Mutating a minibinder against a Streptomyces SH3 domain-containing protein

The target is an SH3 domain-containing protein from Streptomyces, possibly a single domain of it.

Target sequence: MRAAAAGLTASVFLGGALALAPAANAVGGHSKCTSDANMNGKVDVTNVNLRKGPGTSYGSYGQLTKGARVYIDCVRQPDITKQPWLYIKVNSGAHKGQRGWVRDDLIYWPIWS

Starting binder sequence: DELSQQRAIFDVFVWRIIKLAKEIGMSEEEADILKSILRSAFEEYLSSGKYKDFSSVIEFMRKIYEALKEKKKKQ

Backbone model:
Amino acid sequence: MRAAAAGLTASVFLGGALALAPAANAVGGHSKCTSDANMNGKVDVTNVNLRKGPGTSYGSYGQLTKGARVYIDCVRQPDITKQPWLYIKVNSGAHKGQRGWVRDDLIYWPIWS
Amino acid sequence: DELSQQRAIFDVFVWRIIKLAKEIGMSEEEADILKSILRSAFEEYLSSGKYKDFSSVIEFMRKIYEALKEKKKKQ
């Protein structure tokens, strides 16, 4: 099962029957993204806020655990000069199961690291 | 779709490379040239030119990124 399905298949199936927290609370959600990403990543540092929208002016749901696995759904970067923001789903640690926004540079991307 | 994903990966990596280049003192003009070189590599992939697949473009970019990181460590 290690074949490179670049699809939506993540390593975790989830426990999620109790996920009552509405992913729709994030501002814009996927529709604010400029490009798909569809790959796994990891929270690379401490003090990472899971934001309600793609920018530091948006409020935070709280902080993520360093090392937490995340699914990088898509990216908002209107042009190449702008700070990329990632729309993610948290797959382990604090806020597991929740969707929201995180600054790109706080996330480890395996594909080029 | 796959192209959209590749575009996102490429654009984010360009942004990180340019940010690092400026942190180690590369001028705006030099950074613009570097940005153009990186974008050229992706265009050569899209047109089936010099780069045959996306992973080759990523490897080219990784070599530049690692060189910049090494230069920063010597500062």
């Amino acid at each position: 099962m290690r074949a490179a399905a670049a699809g939506l298949t993540a390593s975790v199936f989830l426990g999620g029957a109790l996920a009552l927290a509405p992913a729709a609370n994030a501002v814009g959600g996927h529709s604010k993204c400029t490009s798909d990403a569809n790959m796994n990543g990891k929270v690379d540092v401490t003090n990472v806020n899971l934001r309600k929208g793609p920018g530091t002016s948006y409020g935070s749901y709280g902080q993520l655990t360093k090392g937490a696995r995340v699914y990088i759904d898509c990216v908002r970067q209107p042009d190449i000069t702008k700070q990329p923001w990632l729309y993610i789903k948290v797959n382990s640690g604090a806020h597991k199961g929740q969707r929201g926004w995180v600054r790109d540079d706080l996330i480890y991307w395996p594909i080029w690291s | 779709d796959e192209l959209s994903q590749q575009r996102a990966i490429f654009d984010v990596f360009v942004w990180r490379i340019i940010k690092l280049a400026k942190e180690i003192g590369m001028s705006e003009e030099e950074a613009d040239i570097l940005k153009s070189i990186l974008r050229s590599a992706f265009e050569e992939y899209l047109s089936s030119g010099k780069y045959k697949d996306f992973s080759s473009v990523i490897e080219f970019m990784r070599k530049i990124y690692e060189a910049l990181k090494e230069k920063k460590k010597k500062q």

All structures and binding effects here are model predictions, and experiments might show something different.

The binder mutant S4A, D11S, F13Y is predicted to bind much worse than the starting design, which remains the incumbent. S4 and D11 only graze the target, whereas F13 lies against target W112. A hydroxyl may be unwelcome there, but the mutant has no reliable pose and the three mutations cannot be separated.

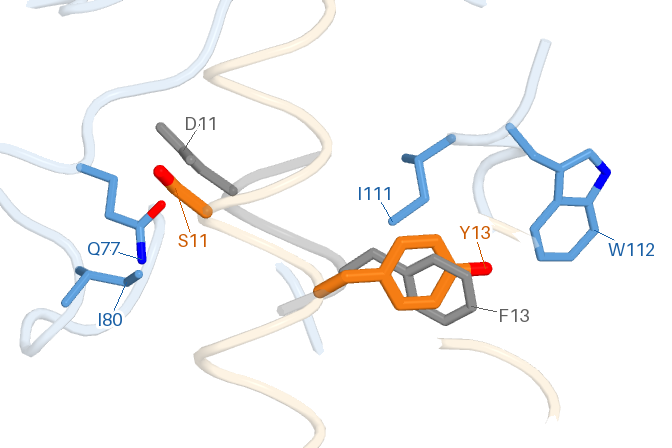
F13Y and D11S near target Q77, I80, I111 and W112, with old side chains gray, new ones orange and target residues blue. These views use one predicted model apiece and draw its polar contacts as dashes; the text counts only contacts that most of the models share.

With R7Y, I9E and K35S, computed binding goes down sharply and no dependable complex emerges. Binder R7 and K35 make little or no contact, but I9 rests on target M39, I111 and W112. Placing a charge against that nonpolar patch is the likeliest cause.

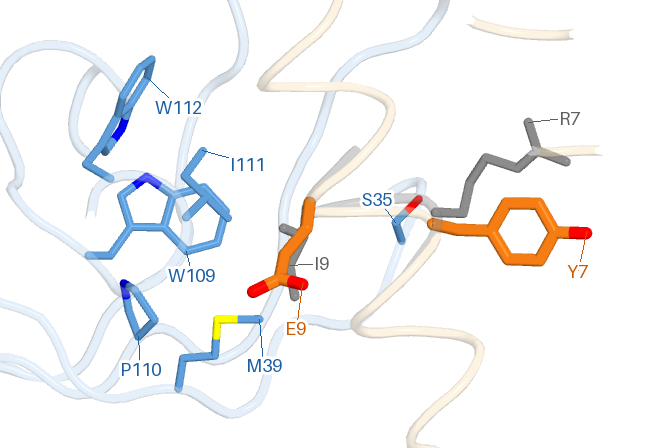
I9E and R7Y with target M39, W109, I111 and W112.

A8M, W15Y and F54Y together improve predicted binding, and this mutant becomes the incumbent. Where A8 hardly reached the target, the longer methionine covers target S35, A37, V75 and W109. Y15 keeps the tryptophan's place along the target's T81–P84 loop, exchanging a hydrogen bond to the K82 backbone for one to Q83. Position 54 makes no lasting contact either way. Both the added packing and the new bond could contribute.

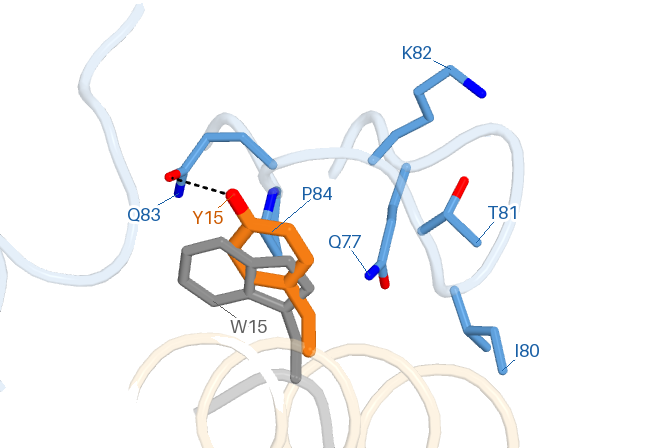
W15Y beside target T81, K82, Q83 and P84.

I58K leaves predicted binding essentially unchanged and is not kept. The isoleucine, on the binder's third helix, brushes target W112, while the lysine hydrogen-bonds to the backbone of target S113. That bond may only offset the cost of restraining a flexible, charged side chain.

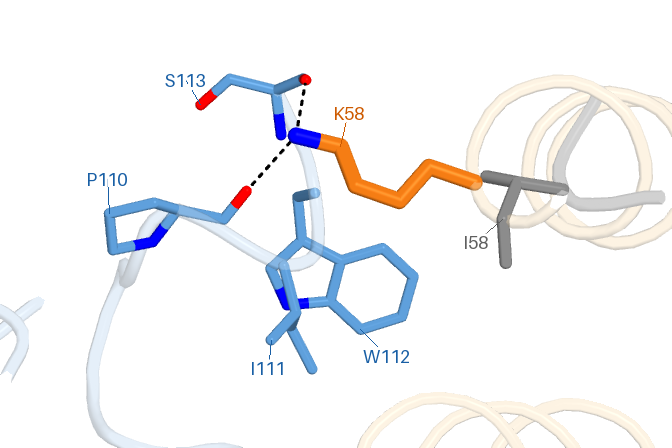
I58K near target I111, W112 and S113.

Y15E is predicted to bind far worse, with no trustworthy placement on the target. The tyrosine spreads across the target's T81–P84 loop and bonds to Q83. Glutamate can accept hydrogen bonds but offers no broad ring, so lost packing probably matters.

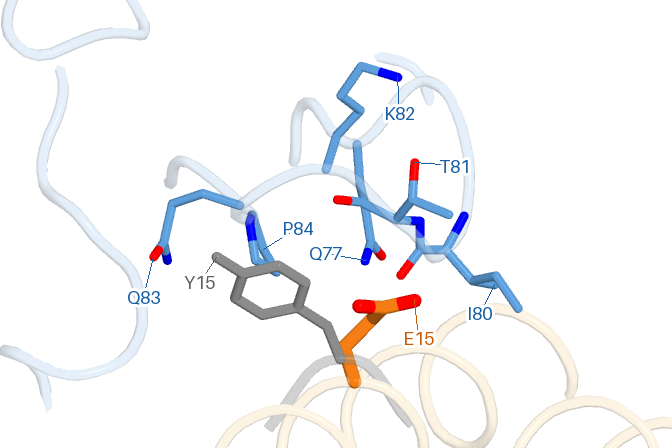
Y15E, laid onto the earlier design's pose, with target T81, K82, Q83 and P84.

Predicted binding is greatly reduced by I9K, V12F and R16L, and the pose becomes uncertain. Lysine brings a charge to the contact with target I111, and phenylalanine may crowd target P84, where V12 sits. Leucine cannot reproduce R16's salt bridge and backbone hydrogen bond with target D104. Any of these could be responsible.

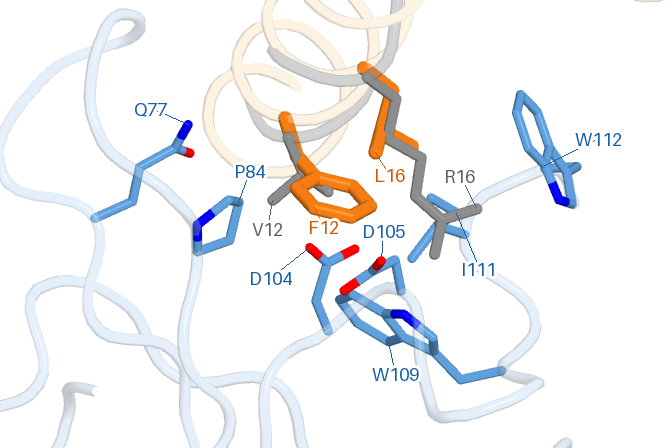
V12F and R16L, laid onto the earlier design's pose, with target P84, D104 and W109.

Computed binding goes down with I9Y alone. The tyrosine keeps the isoleucine's contact with target I111 and also reaches M39. However, binder Q5 loses its hold on target A37 and M39, and binder M8 leaves A37. The larger ring seems to gain its contact at its neighbors' expense.

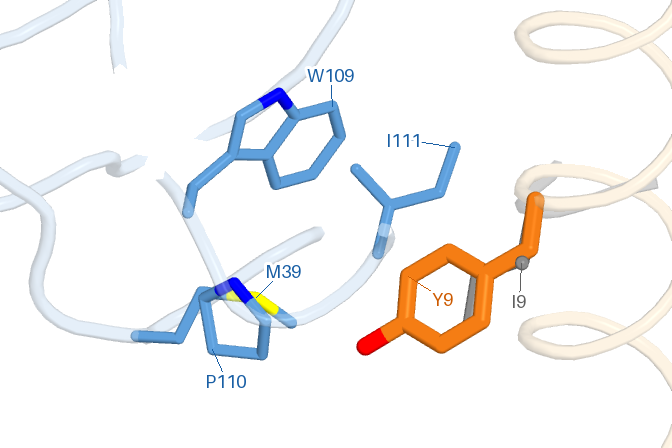
I9Y against target M39 and I111.

The Y15L mutant is predicted to bind much worse and finds no convincing pose. Leucine is hydrophobic, but lacks both the flat face that tyrosine lays on the target loop and the hydroxyl available to Q83. Alongside Y15E, this suggests that the site needs a large ring more than hydrophobicity or polarity alone.

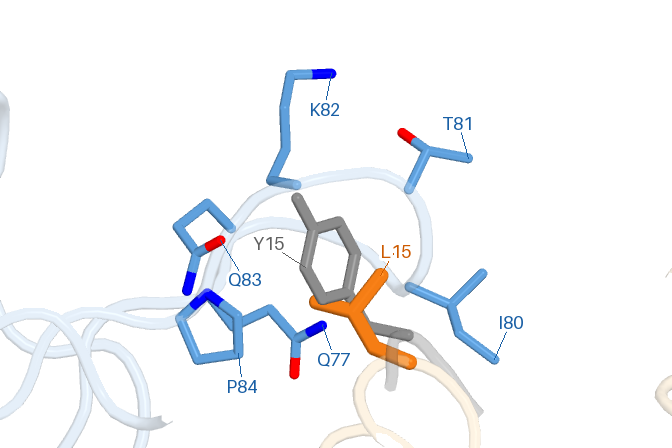
Y15L beside target T81, K82, Q83 and P84.

For V12H, computed binding falls steeply, leaving no well-defined complex. The valine nestles against target P84, with a backbone-mediated hydrogen bond to target Q77. Histidine is probably too bulky and polar for this spot, and a limit on size would also fit the mutant containing V12F.

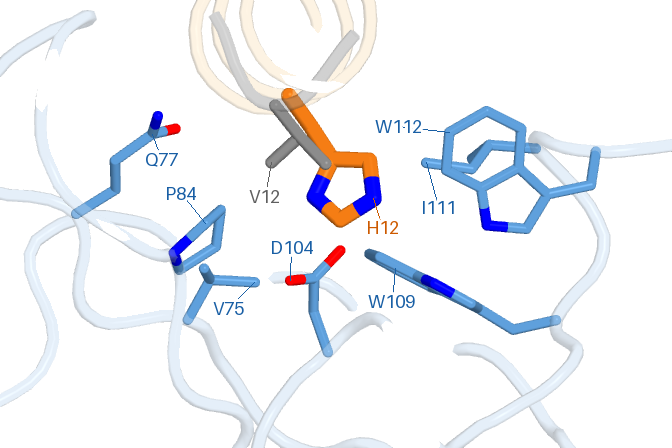
V12H among target V75, Q77, P84 and W109.

Combining F13W, Y15I and K19N greatly reduces predicted binding, and the binder cannot be placed reliably. Tryptophan enlarges the side chain facing target W112, and asparagine removes a positive charge close to target R103. Any relief from that repulsion is outweighed, plausibly because isoleucine, like leucine, cannot replace the ring at position 15.

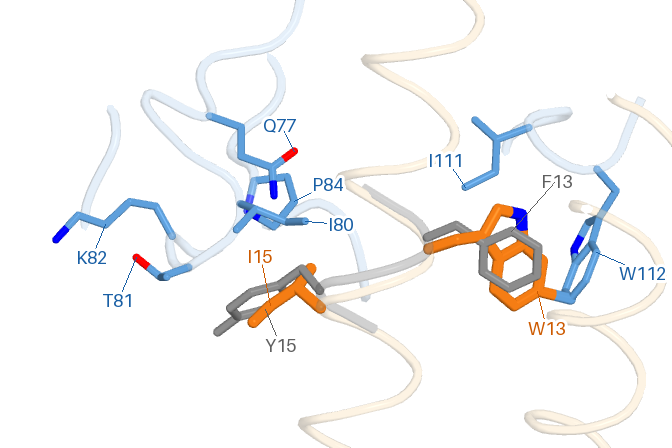
Y15I and F13W with target T81, K82, P84 and W112.

Y15H, K19P and R39P likewise give a mutant predicted to bind far worse, with an unresolved pose. Histidine offers the target loop a smaller ring. The prolines replace K19, near target R103, and binder R39, which leans on target I80. Because proline disrupts helices and both positions are helical, histidine itself cannot be judged here.

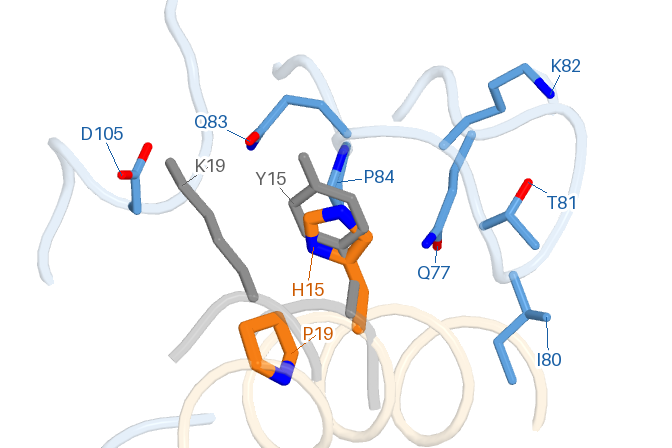
Y15H and K19P with target K82, Q83, P84 and D105.

R39E on its own is predicted to bind better and is carried forward. On the binder's second helix, the glutamate only skims target I80, which the arginine packed against, while binder R16 gains contact with target I111. The charge reversal may help, but the contacts offer no clear explanation.

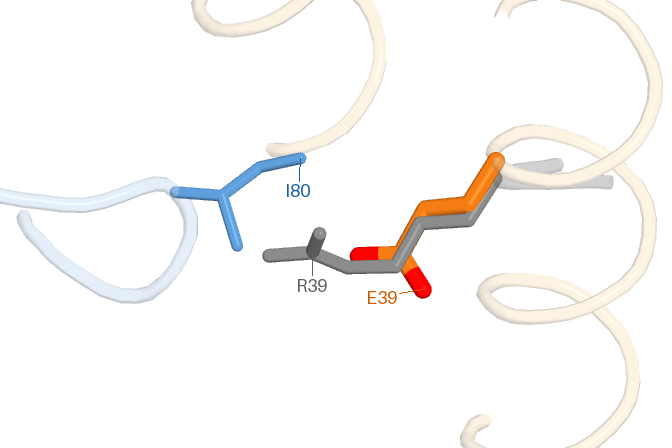
R39E next to target I80.

Predicted binding is reduced for D11L, V14D and R16H. L11 adds packing on target Q77 and D79, but D14 sets a charge against target I80 in place of a nonpolar valine. H16 hydrogen-bonds to target D104 and touches W112, giving up the arginine's salt bridge. Those two changes in charge may outweigh the extra packing.

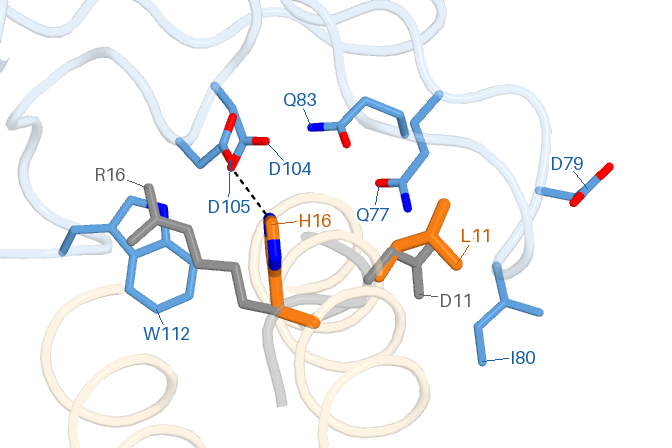
R16H and D11L with target Q77, D79, I80, D104 and W112.

Computed binding goes up with Q5R, V12I and F13L, making this mutant the incumbent. R5 loses the glutamine's hydrogen bond to the target A37 backbone. I12 drops the bond to target Q77 but extends its packing from P84 to V75 and W109. L13 retains the phenylalanine's contacts with target I111 and W112, and binder Y65 now also meets W112. A snugger fit at position 12 is an attractive explanation, though it is not isolated.

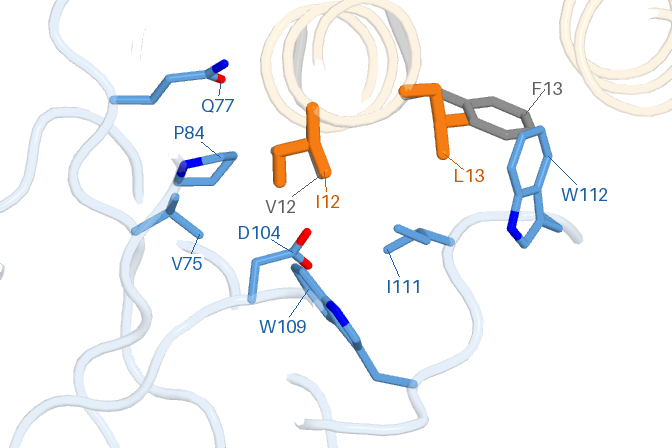
V12I and F13L with target V75, P84, W109, I111 and W112.

The mutant I12V, L13A, V57L is predicted to bind worse. Valine regains the bond to target Q77 and touches I111, but no longer reaches V75. A13 keeps target W112 while losing I111, and binder Y15 loses its bond to target Q83. Position 57 stays clear of the target. Shrinking two neighboring nonpolar side chains probably loosens the interface.

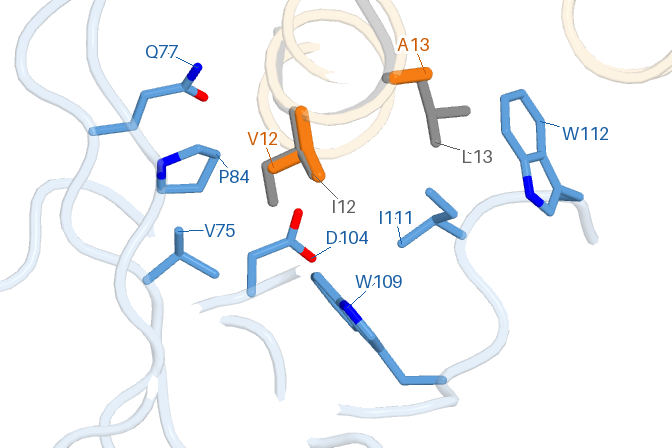
I12V and L13A, with the old binder laid onto the new pose, near target V75, P84, I111 and W112.

With D11K, Y15A and I58L, predicted binding is much reduced. K11 adds packing on target Q77 and D79, while L58 makes weaker contact with target W112 than isoleucine did. Of the target's T81–P84 loop, A15 touches only P84, and the Q83 bond is gone. The missing ring is the leading suspect, consistent with Y15E and Y15L.

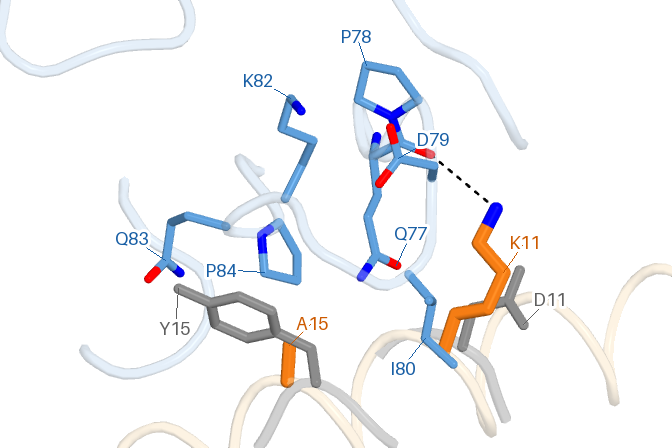
Y15A and D11K with target Q77, D79, I80, Q83 and P84.

The best design overall therefore carries Q5R, A8M, V12I, F13L, W15Y, R39E and F54Y. It is predicted to bind far better than the start, with a confidently modelled interface.

Final binder sequence: DELSRQRMIFDILVYRIIKLAKEIGMSEEEADILKSILESAFEEYLSSGKYKDYSSVIEFMRKIYEALKEKKKKQ

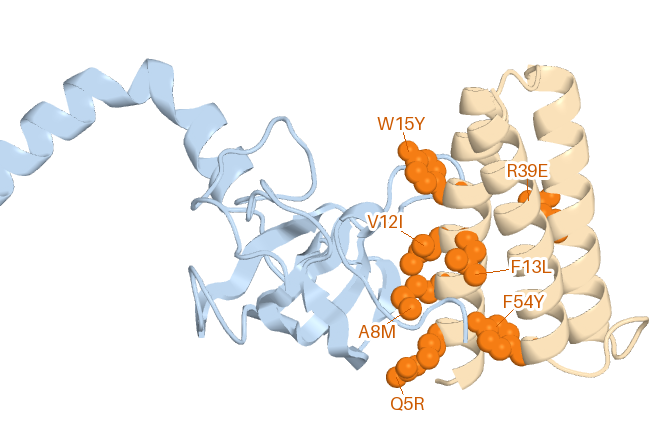
The final complex, with the target pale blue, the binder pale orange and side chains that differ from the start as orange spheres.

For this target, the predictions favor an interface carried by the binder's first helix. Position 15 needs a large aromatic side chain, tyrosine or tryptophan, along the target's T81–P84 loop. Methionine at 8 and isoleucine at 12 suit the surface around target V75 and W109, although each arrived with other mutations. Isoleucine at 9 and leucine at 13 cover target I111, with L13 and the third helix's I58, R62 and Y65 gathered around target W112. Arginine at 16 pairs with target D104, valine at 14 lies on target I80, and glutamate is preferred to arginine at 39.

The clearest things to avoid are losing the ring at 15, histidine at 12 and tyrosine at 9. Evidence from combined mutations also argues against charges at 9 or 14, phenylalanine at 12, alanine at 13, replacing R16, and prolines within the helices.